# Nanobody Recognition of the Bacterial Regulator MraZ

The nanobody covers a mixed surface on MraZ, a bacterial transcriptional regulator. Helices supply a hydrophobic patch, while adjoining strands and loops set charged side chains among nonpolar ones. All structures and binding outcomes described here are computed, not measured.

Target sequence: MLIGEYKHTLDPKKRLSLPSKWRKELGKKLVVTRGLDNCLFVYPLREWEKITEKIGQLPLGQADTRSFNRFFLSGAVEAEVDSVGRILVPDFLKDFATLGTNVVLAGIHNRIEIWDETKWIEYKRKIESQADALAEKLGEIGVL

Starting nanobody: EVQLVESGGGLVQAGGSLRLSCVASGIGSGISGVAWYRQPPGNERDWVATIISEEITYADSVKGRFTVSRDNAKNTLYLQMNSLEPEDTATYYCWDFSFFIWGQGTLVTVSS

Predicted complex (target, then binder):
Amino acid sequence: MLIGEYKHTLDPKKRLSLPSKWRKELGKKLVVTRGLDNCLFVYPLREWEKITEKIGQLPLGQADTRSFNRFFLSGAVEAEVDSVGRILVPDFLKDFATLGTNVVLAGIHNRIEIWDETKWIEYKRKIESQADALAEKLGEIGVL
Amino acid sequence: EVQLVESGGGLVQAGGSLRLSCVASGIGSGISGVAWYRQPPGNERDWVATIISEEITYADSVKGRFTVSRDNAKNTLYLQMNSLEPEDTATYYCWDFSFFIWGQGTLVTVSS
């Protein structure tokens, strides 16, 4: 299970070090693709194969299936982890996620997400404000 | 563990309306990409509608009758179904594009 949050930098050649804690679980071959919410999704190759099988079981030929396939599958690239634990982030994926120099790697069960650090902070702030609003409502109706 | 739970199904007469809910649990963020599918008795699962980010798309058979909406504060996807027809009878499922999971389904029966 991939869990945790790590701050890293994208070097000038668009290489990104992977946390050493995740390298055994990730293996040598990964898939990087477009994620939801303008981040990147990174899967171990074995997990990617399971995902593509599940996607292939959706009804084919429907417009939303083709649109999702183009978004998710056609943006996918294999990435090899080098001898020092880095992967290359292709330009079109860096641009899609608007990655600056400072990035966040978040472990999400079966994948890693790569976020621009500023966007990640804004995203967490949104989540915290939504959780606070719910807790306040529950307190008002005596659930606490 | 991430789970999707559909609710709001039931028996309704033709011309009537129902609102289905799909509640996501086990995620710390809102629902980013989800879809409704339906499986008529004895048939394969058919696509109904999708919302990814801000874009909503509908199958031709439901355009103008069904409306998808999302409440990220509640991690809930809704399907408002109006002008129901007997052909809309099916088990309705939600699907999440972030975790690639199905809900358990909720049965909608439209009687003539």
């Amino acid at each position: 299970m991939l869990i945790g949050e790590y701050k890293h930098t994208l070097d000038p050649k668009k290489r990104l070090s992977l946390p050493s804690k995740w390298r055994k679980e990730l293996g040598k071959k990964l898939v990087v693709t477009r994620g939801l919410d303008n981040c990147l999704f990174v899967y171990p190759l074995r997990e990617w194969e399971k995902i593509t099988e599940k996607i292939g079981q959706l009804p084919l030929g429907q417009a939303d299936t083709r649109s999702f396939n183009r978004f998710f599958l056609s943006g996918a690239v294999e990435a090899e982890v080098d001898s020092v634990g880095r992967i290359l982030v292709p330009d079109f994926l860096k641009d899609f996620a608007t990655l600056g120099t400072n990035v966040v790697l978040a472990g999400i069960h079966n994948r890693i997400e790569i976020w621009d650090e500023t966007k990640w902070i804004e995203y967490k702030r949104k989540i915290e404000s939504q959780a606070d609003a719910l807790a306040e409502k529950l307190g008002e109706i005596g659930v606490l | 563990e991430v789970q999707l739970v559909e609710s709001g199904g039931g028996l309704v007469q033709a011309g009537g309306s129902l609102r289905l809910s799909c509640v996501a649990s086990g995620i710390g963020s809102g629902i980013s990409g989800v879809a409704w599918y339906r499986q008529p008795p004895g048939n394969e699962r058919d696509w109904v509608a999708t919302i990814i980010s801000e874009e909503i798309t509908y199958a031709d058979s439901v355009k103008g009758r069904f409306t998808v909406s999302r409440d990220n504060a509640k991690n809930t996807l809704y399907l408002q179904m109006n002008s129901l027809e007997p052909e809309d009878t099916a088990t309705y499922y939600c699907w999440d594009f972030s975790f690639f999971i199905w809900g358990q389904g909720t049965l909608v029966t439209v009687s003539s």

Numbering runs sequentially along each chain and follows no antibody scheme. Initially, the binder's CDR3 loop spans target residues from Ile51 and Phe72 in the helices to Ile108 and Arg111 in the strands. Each candidate mutates the incumbent, the best nanobody so far, and its mutations are carried forward only if it ranks better.

## CDR3 and its neighbouring loops

The first candidate has isoleucine in place of Gly28, which has no stable target contact, and valine in place of Ser98, whose backbone hydrogen-bonds to target Arg111. It ranks worse. No reliable pose emerges, so the cause remains open.

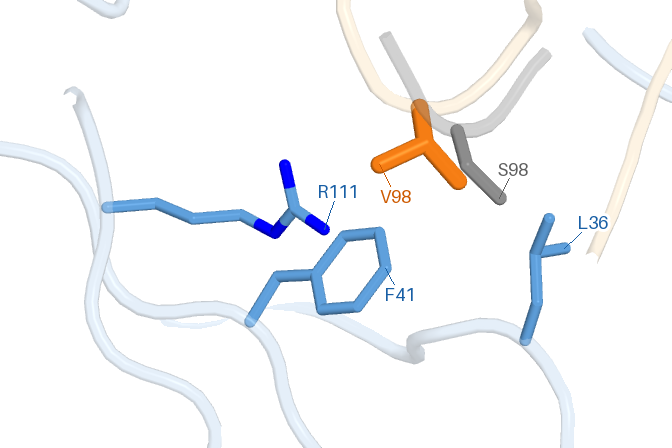
Valine in place of Ser98 near target Leu36, Phe41 and Arg111, with the old side chain gray, the new orange and target residues blue. Here and below, any dashes link polar atoms that lie close in one sampled model; the text follows the consensus of the predictions, so the two can differ.

Next come histidine in place of Thr50, which grazes target Asp64, and glutamine in place of Phe100, which rests against target Ile51, Ile55, Phe68 and Phe72. Predicted affinity is lower. The pose is uncertain, but a polar amide plausibly suits this hydrophobic patch poorly.

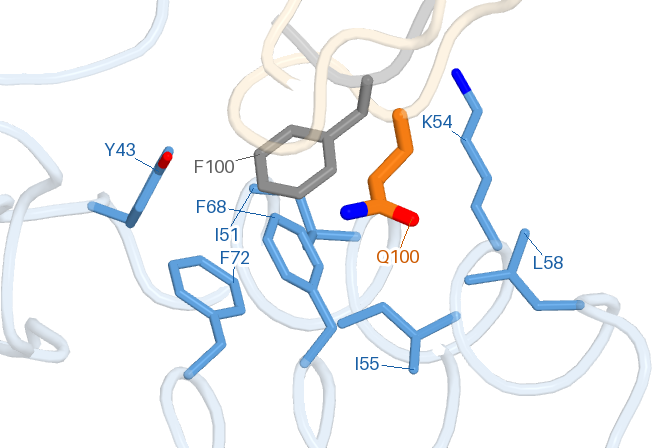
Glutamine in place of Phe100, with target Ile51, Ile55, Phe68 and Phe72.

Another candidate puts histidine in place of Phe97, which contacts target Phe68, and tyrosine in place of Phe100 on the same helical patch. It ranks far worse. Without a dependable pose, one can only infer that more polar rings are costly to bury here.

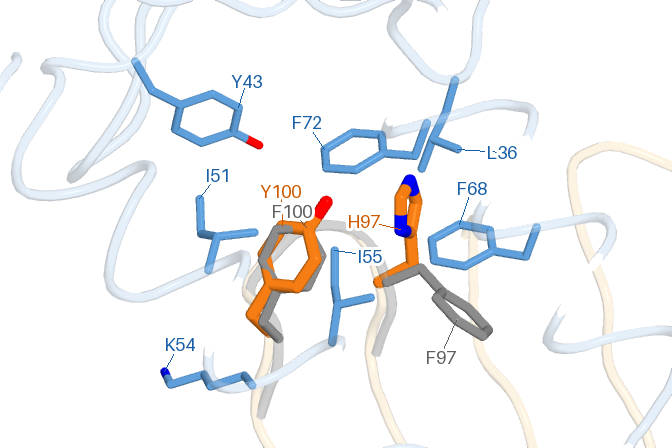
Tyrosine in place of Phe100 and histidine in place of Phe97, with target Ile51, Ile55, Phe68 and Phe72.

Lysine in place of Ser32 accompanies glycine in place of Ile52. The serine touches target Leu36 and hydrogen-bonds to target Asp37, while the isoleucine brushes target Leu36 and Phe68. The modelled interaction gets weaker. Its geometry is unresolved, though glycine may sacrifice packing and loosen CDR2.

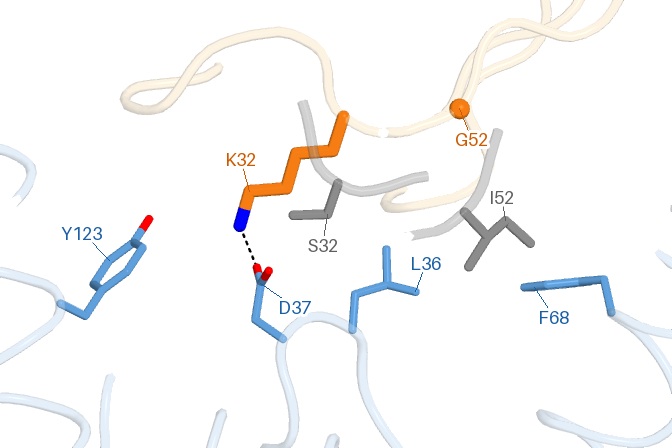
Lysine in place of Ser32 and glycine in place of Ile52, with target Leu36, Asp37 and Phe68.

The following candidate carries tryptophan in place of both Phe97, which lies against target Phe68, and Phe99, which meets target Ile108 and Arg111. It ranks better and becomes the incumbent. Binder Trp97 keeps target Phe68 and adds Leu58, while binder Trp99 covers target Ile108, His109 and Asn110. The larger rings probably bury more surface, although their contributions cannot be separated.

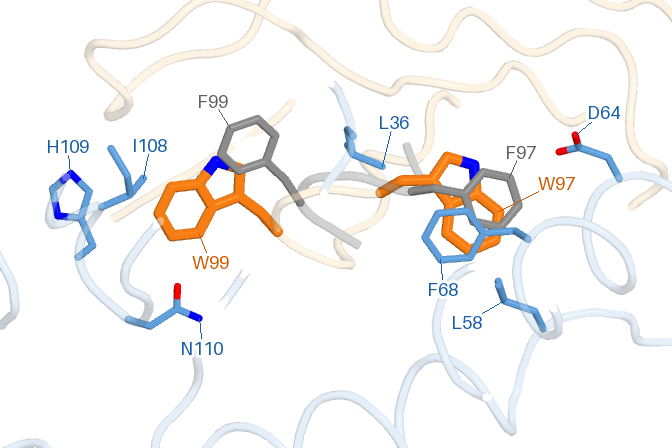
Tryptophan in place of Phe97 and Phe99, with target Leu58, Phe68, Ile108 and His109.

## The charged surface facing CDR1 and CDR2

Glutamine in place of Gly33, which lightly touches target Leu36, is paired with isoleucine in place of Glu54, which forms a salt bridge with target Lys126. Predicted affinity is much lower. No trustworthy pose results; crowding at position 33 and loss of the charge pair are both plausible causes.

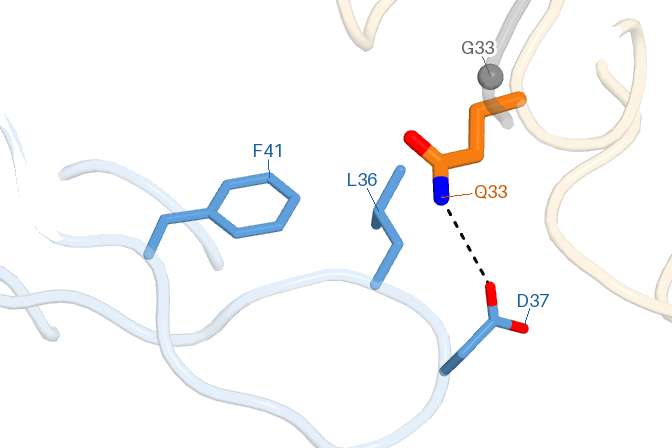
Glutamine in place of Gly33, with target Leu36, Asp37 and Phe41.

The next mutations are arginine in place of Ser32, which contacts target Leu36 and Asp37, and arginine in place of Thr50, now hydrogen-bonded to target Asp64. The pair is predicted to improve binding and is retained. Binder Arg32 forms salt bridges with target Asp37 and Glu113 and hydrogen-bonds to target Tyr123 and the Leu36 backbone. Binder Arg50 makes a salt bridge with target Asp64. Matching these acidic groups apparently outweighs both the positive charge of target Arg111 near Arg32 and binder Phe100's lost contact with target Phe68.

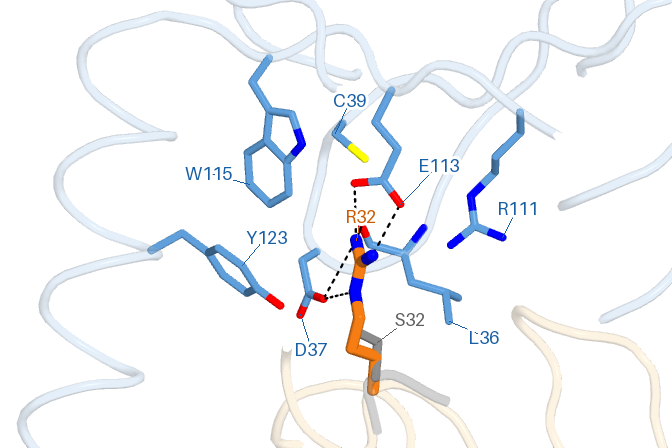
Arginine in place of Ser32, with target Asp37, Arg111, Glu113 and Tyr123.

Tryptophan in place of Glu54, the partner of target Lys126, comes with glutamine in place of Phe100, seated against target Ile51, Ile55 and Phe72. The modelled interaction gets much weaker. The binder cannot be placed reliably, but giving up both a salt bridge and hydrophobic packing is a likely explanation.

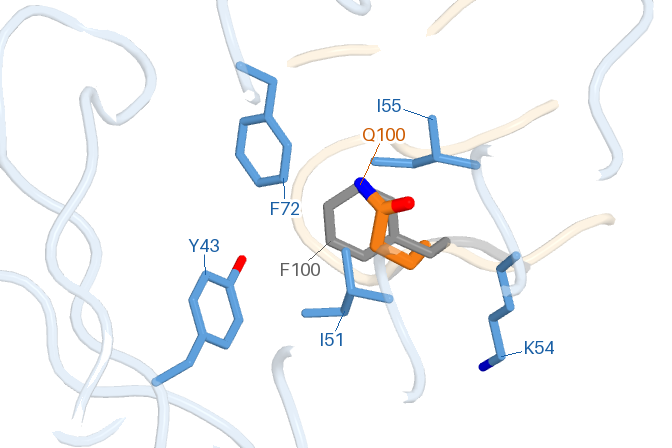
Glutamine in place of Phe100, with target Ile51, Ile55 and Phe72.

## The rim and the central contacts

A further candidate has leucine in place of Ile27 and asparagine in place of Gly30, neither of which steadily contacts the target. Predicted affinity is essentially unchanged, and the incumbent stays. The leucine skims target His109 and the asparagine skims target Tyr123 and Ile127, presumably too lightly to matter.

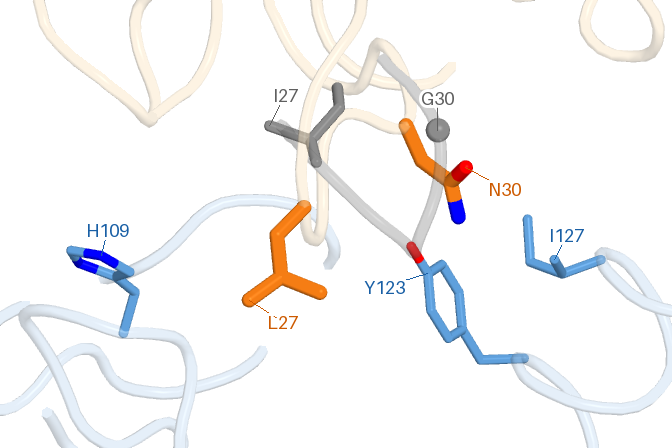
Asparagine in place of Gly30 and leucine in place of Ile27, with target His109, Tyr123 and Ile127.

In CDR3, leucine in place of Trp95, which leans on target Leu58, joins alanine in place of Ser98, which contacts target Phe41 and Arg111. This candidate ranks worse. Those contacts persist, including the backbone hydrogen bond, and binder Phe100 regains target Phe68, so the contacts do not explain the decline.

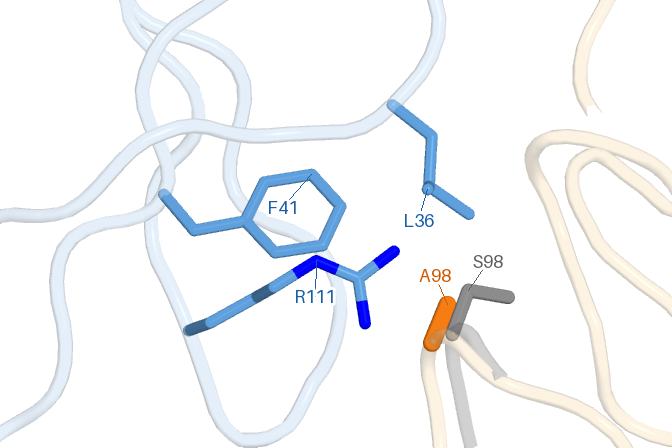
Alanine in place of Ser98, with target Leu36, Phe41 and Arg111.

Arginine in place of Ser53, which hydrogen-bonds to target Asp37, is combined with methionine in place of Phe100 on the target's helical patch. The combination is predicted to impair binding greatly. The new arginine trades target Asp37 for a hydrogen bond to target Asn38 and packing against target Leu36 and Phe96, while binder Arg32 loses its bond to the target backbone. Methionine keeps the phenylalanine's partners and adds target Lys54. A disturbed polar network, the missing ring, or both may be responsible.

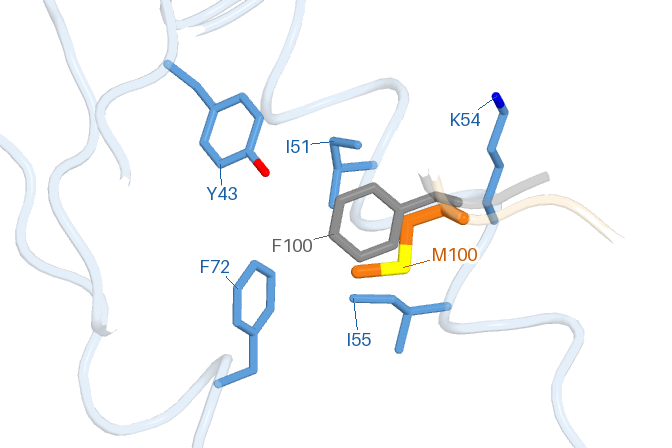
Methionine in place of Phe100, with target Ile51, Lys54, Ile55 and Phe72.

Leucine in place of Ile27, still without a steady partner, now appears with histidine in place of Thr57, which grazes target Asp64. The candidate ranks about level with the incumbent and is set aside. The leucine settles against target His109, while the histidine makes no lasting contact; these peripheral changes may be negligible or may cancel.

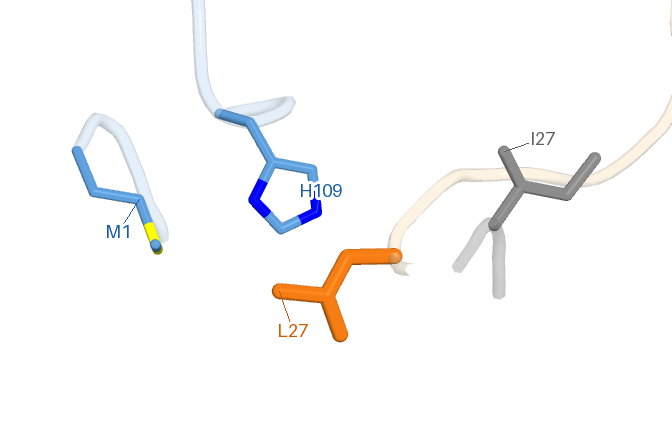
Leucine in place of Ile27, with target Met1 and His109.

Another candidate couples leucine in place of Ile27 with glycine in place of Val34; neither original residue consistently touches the target. Predicted affinity is higher, and both mutations are kept. The leucine meets target Met1 and His109, and binder Arg50, Ile52 and Trp97 gain packing against target Phe68, Leu36 and Phe72, respectively. The glycine has no steady contact but may let the loops settle differently, since earlier candidates with Leu27 are neutral. It is never tested alone, however.

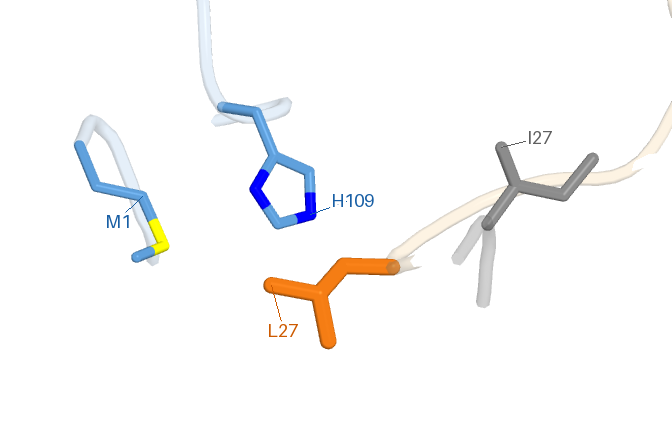
Leucine in place of Ile27, shown beside target Met1 and His109.

Histidine in place of Thr57 then returns as a single mutation, with the threonine now hydrogen-bonded to target Asp64. The modelled interaction gets stronger, giving a new incumbent. The histidine only brushes that aspartate, so although the gain belongs to this mutation, the contacts do not account for it.

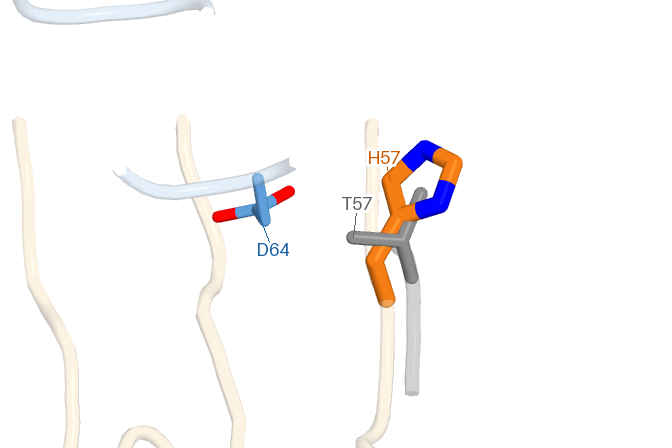
Histidine in place of Thr57, with target Asp64.

Lysine in place of Arg32, which engages target Asp37, Glu113 and the Leu36 backbone, is tried with arginine in place of Ile101, which just reaches target Lys54. The candidate ranks far worse. The new lysine preserves the salt bridges but not the backbone hydrogen bond, and the new arginine brings positive charge near target Lys54. Framework contacts shift, and binder Arg50 and Ile52 lose some packing. Repulsion and lysine's more limited hydrogen bonding may both contribute.

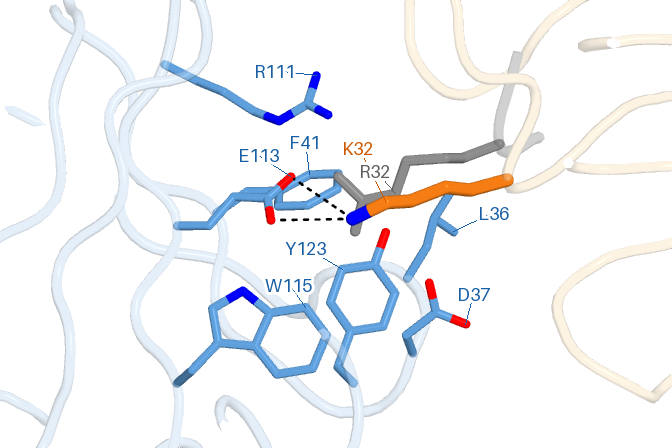
Lysine in place of Arg32, with target Leu36, Asp37, Arg111 and Glu113.

## The interface as a whole

The best design is the incumbent carrying Leu27, Arg32, Gly34, Arg50, His57, Trp97 and Trp99. It ranks far better than the starting nanobody, and its interface is predicted with confidence.

Final nanobody: EVQLVESGGGLVQAGGSLRLSCVASGLGSGIRGGAWYRQPPGNERDWVARIISEEIHYADSVKGRFTVSRDNAKNTLYLQMNSLEPEDTATYYCWDWSWFIWGQGTLVTVSS

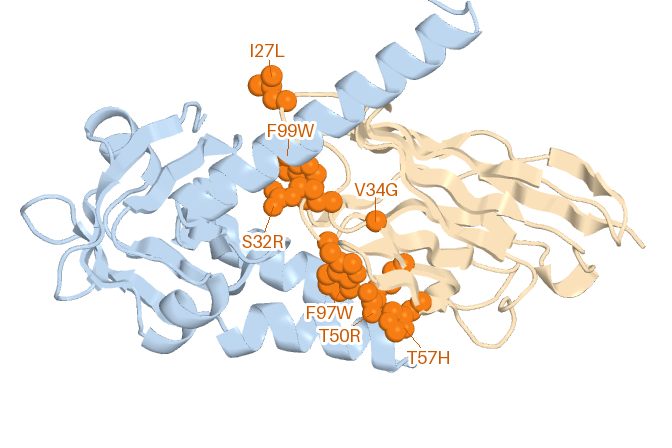
The final complex, with the target pale blue, the binder pale orange and side chains that differ from the start as orange spheres.

The predictions favor large aromatic side chains on the target's nonpolar surface. Binder Trp97 and Phe100 cover the helical patch, Trp95 and Trp102 meet target Leu58, and binder Trp99 lies over target Ile108 and His109. Backbone hydrogen bonds link binder Ser98 and Trp47 to target Arg111 and Gln62, respectively.

Around this core, they favor complementary polar groups: arginine at binder position 32 for target Asp37 and Glu113, arginine at 50 for target Asp64, serine at 53 for target Asp37, and glutamate at 54 for target Lys126. The preferred design also has glycines at 33 and 34, hydrophobic residues at 27 and 52, and histidine at 57.

Because nearly all mutations come in pairs, the cautions are provisional. The predictions argue against replacing binder Phe100, shrinking the aromatics at 95 or 97, adding bulk at 33 or 53, using lysine at 32, removing the acid at 54, or placing positive charge beside target Lys54.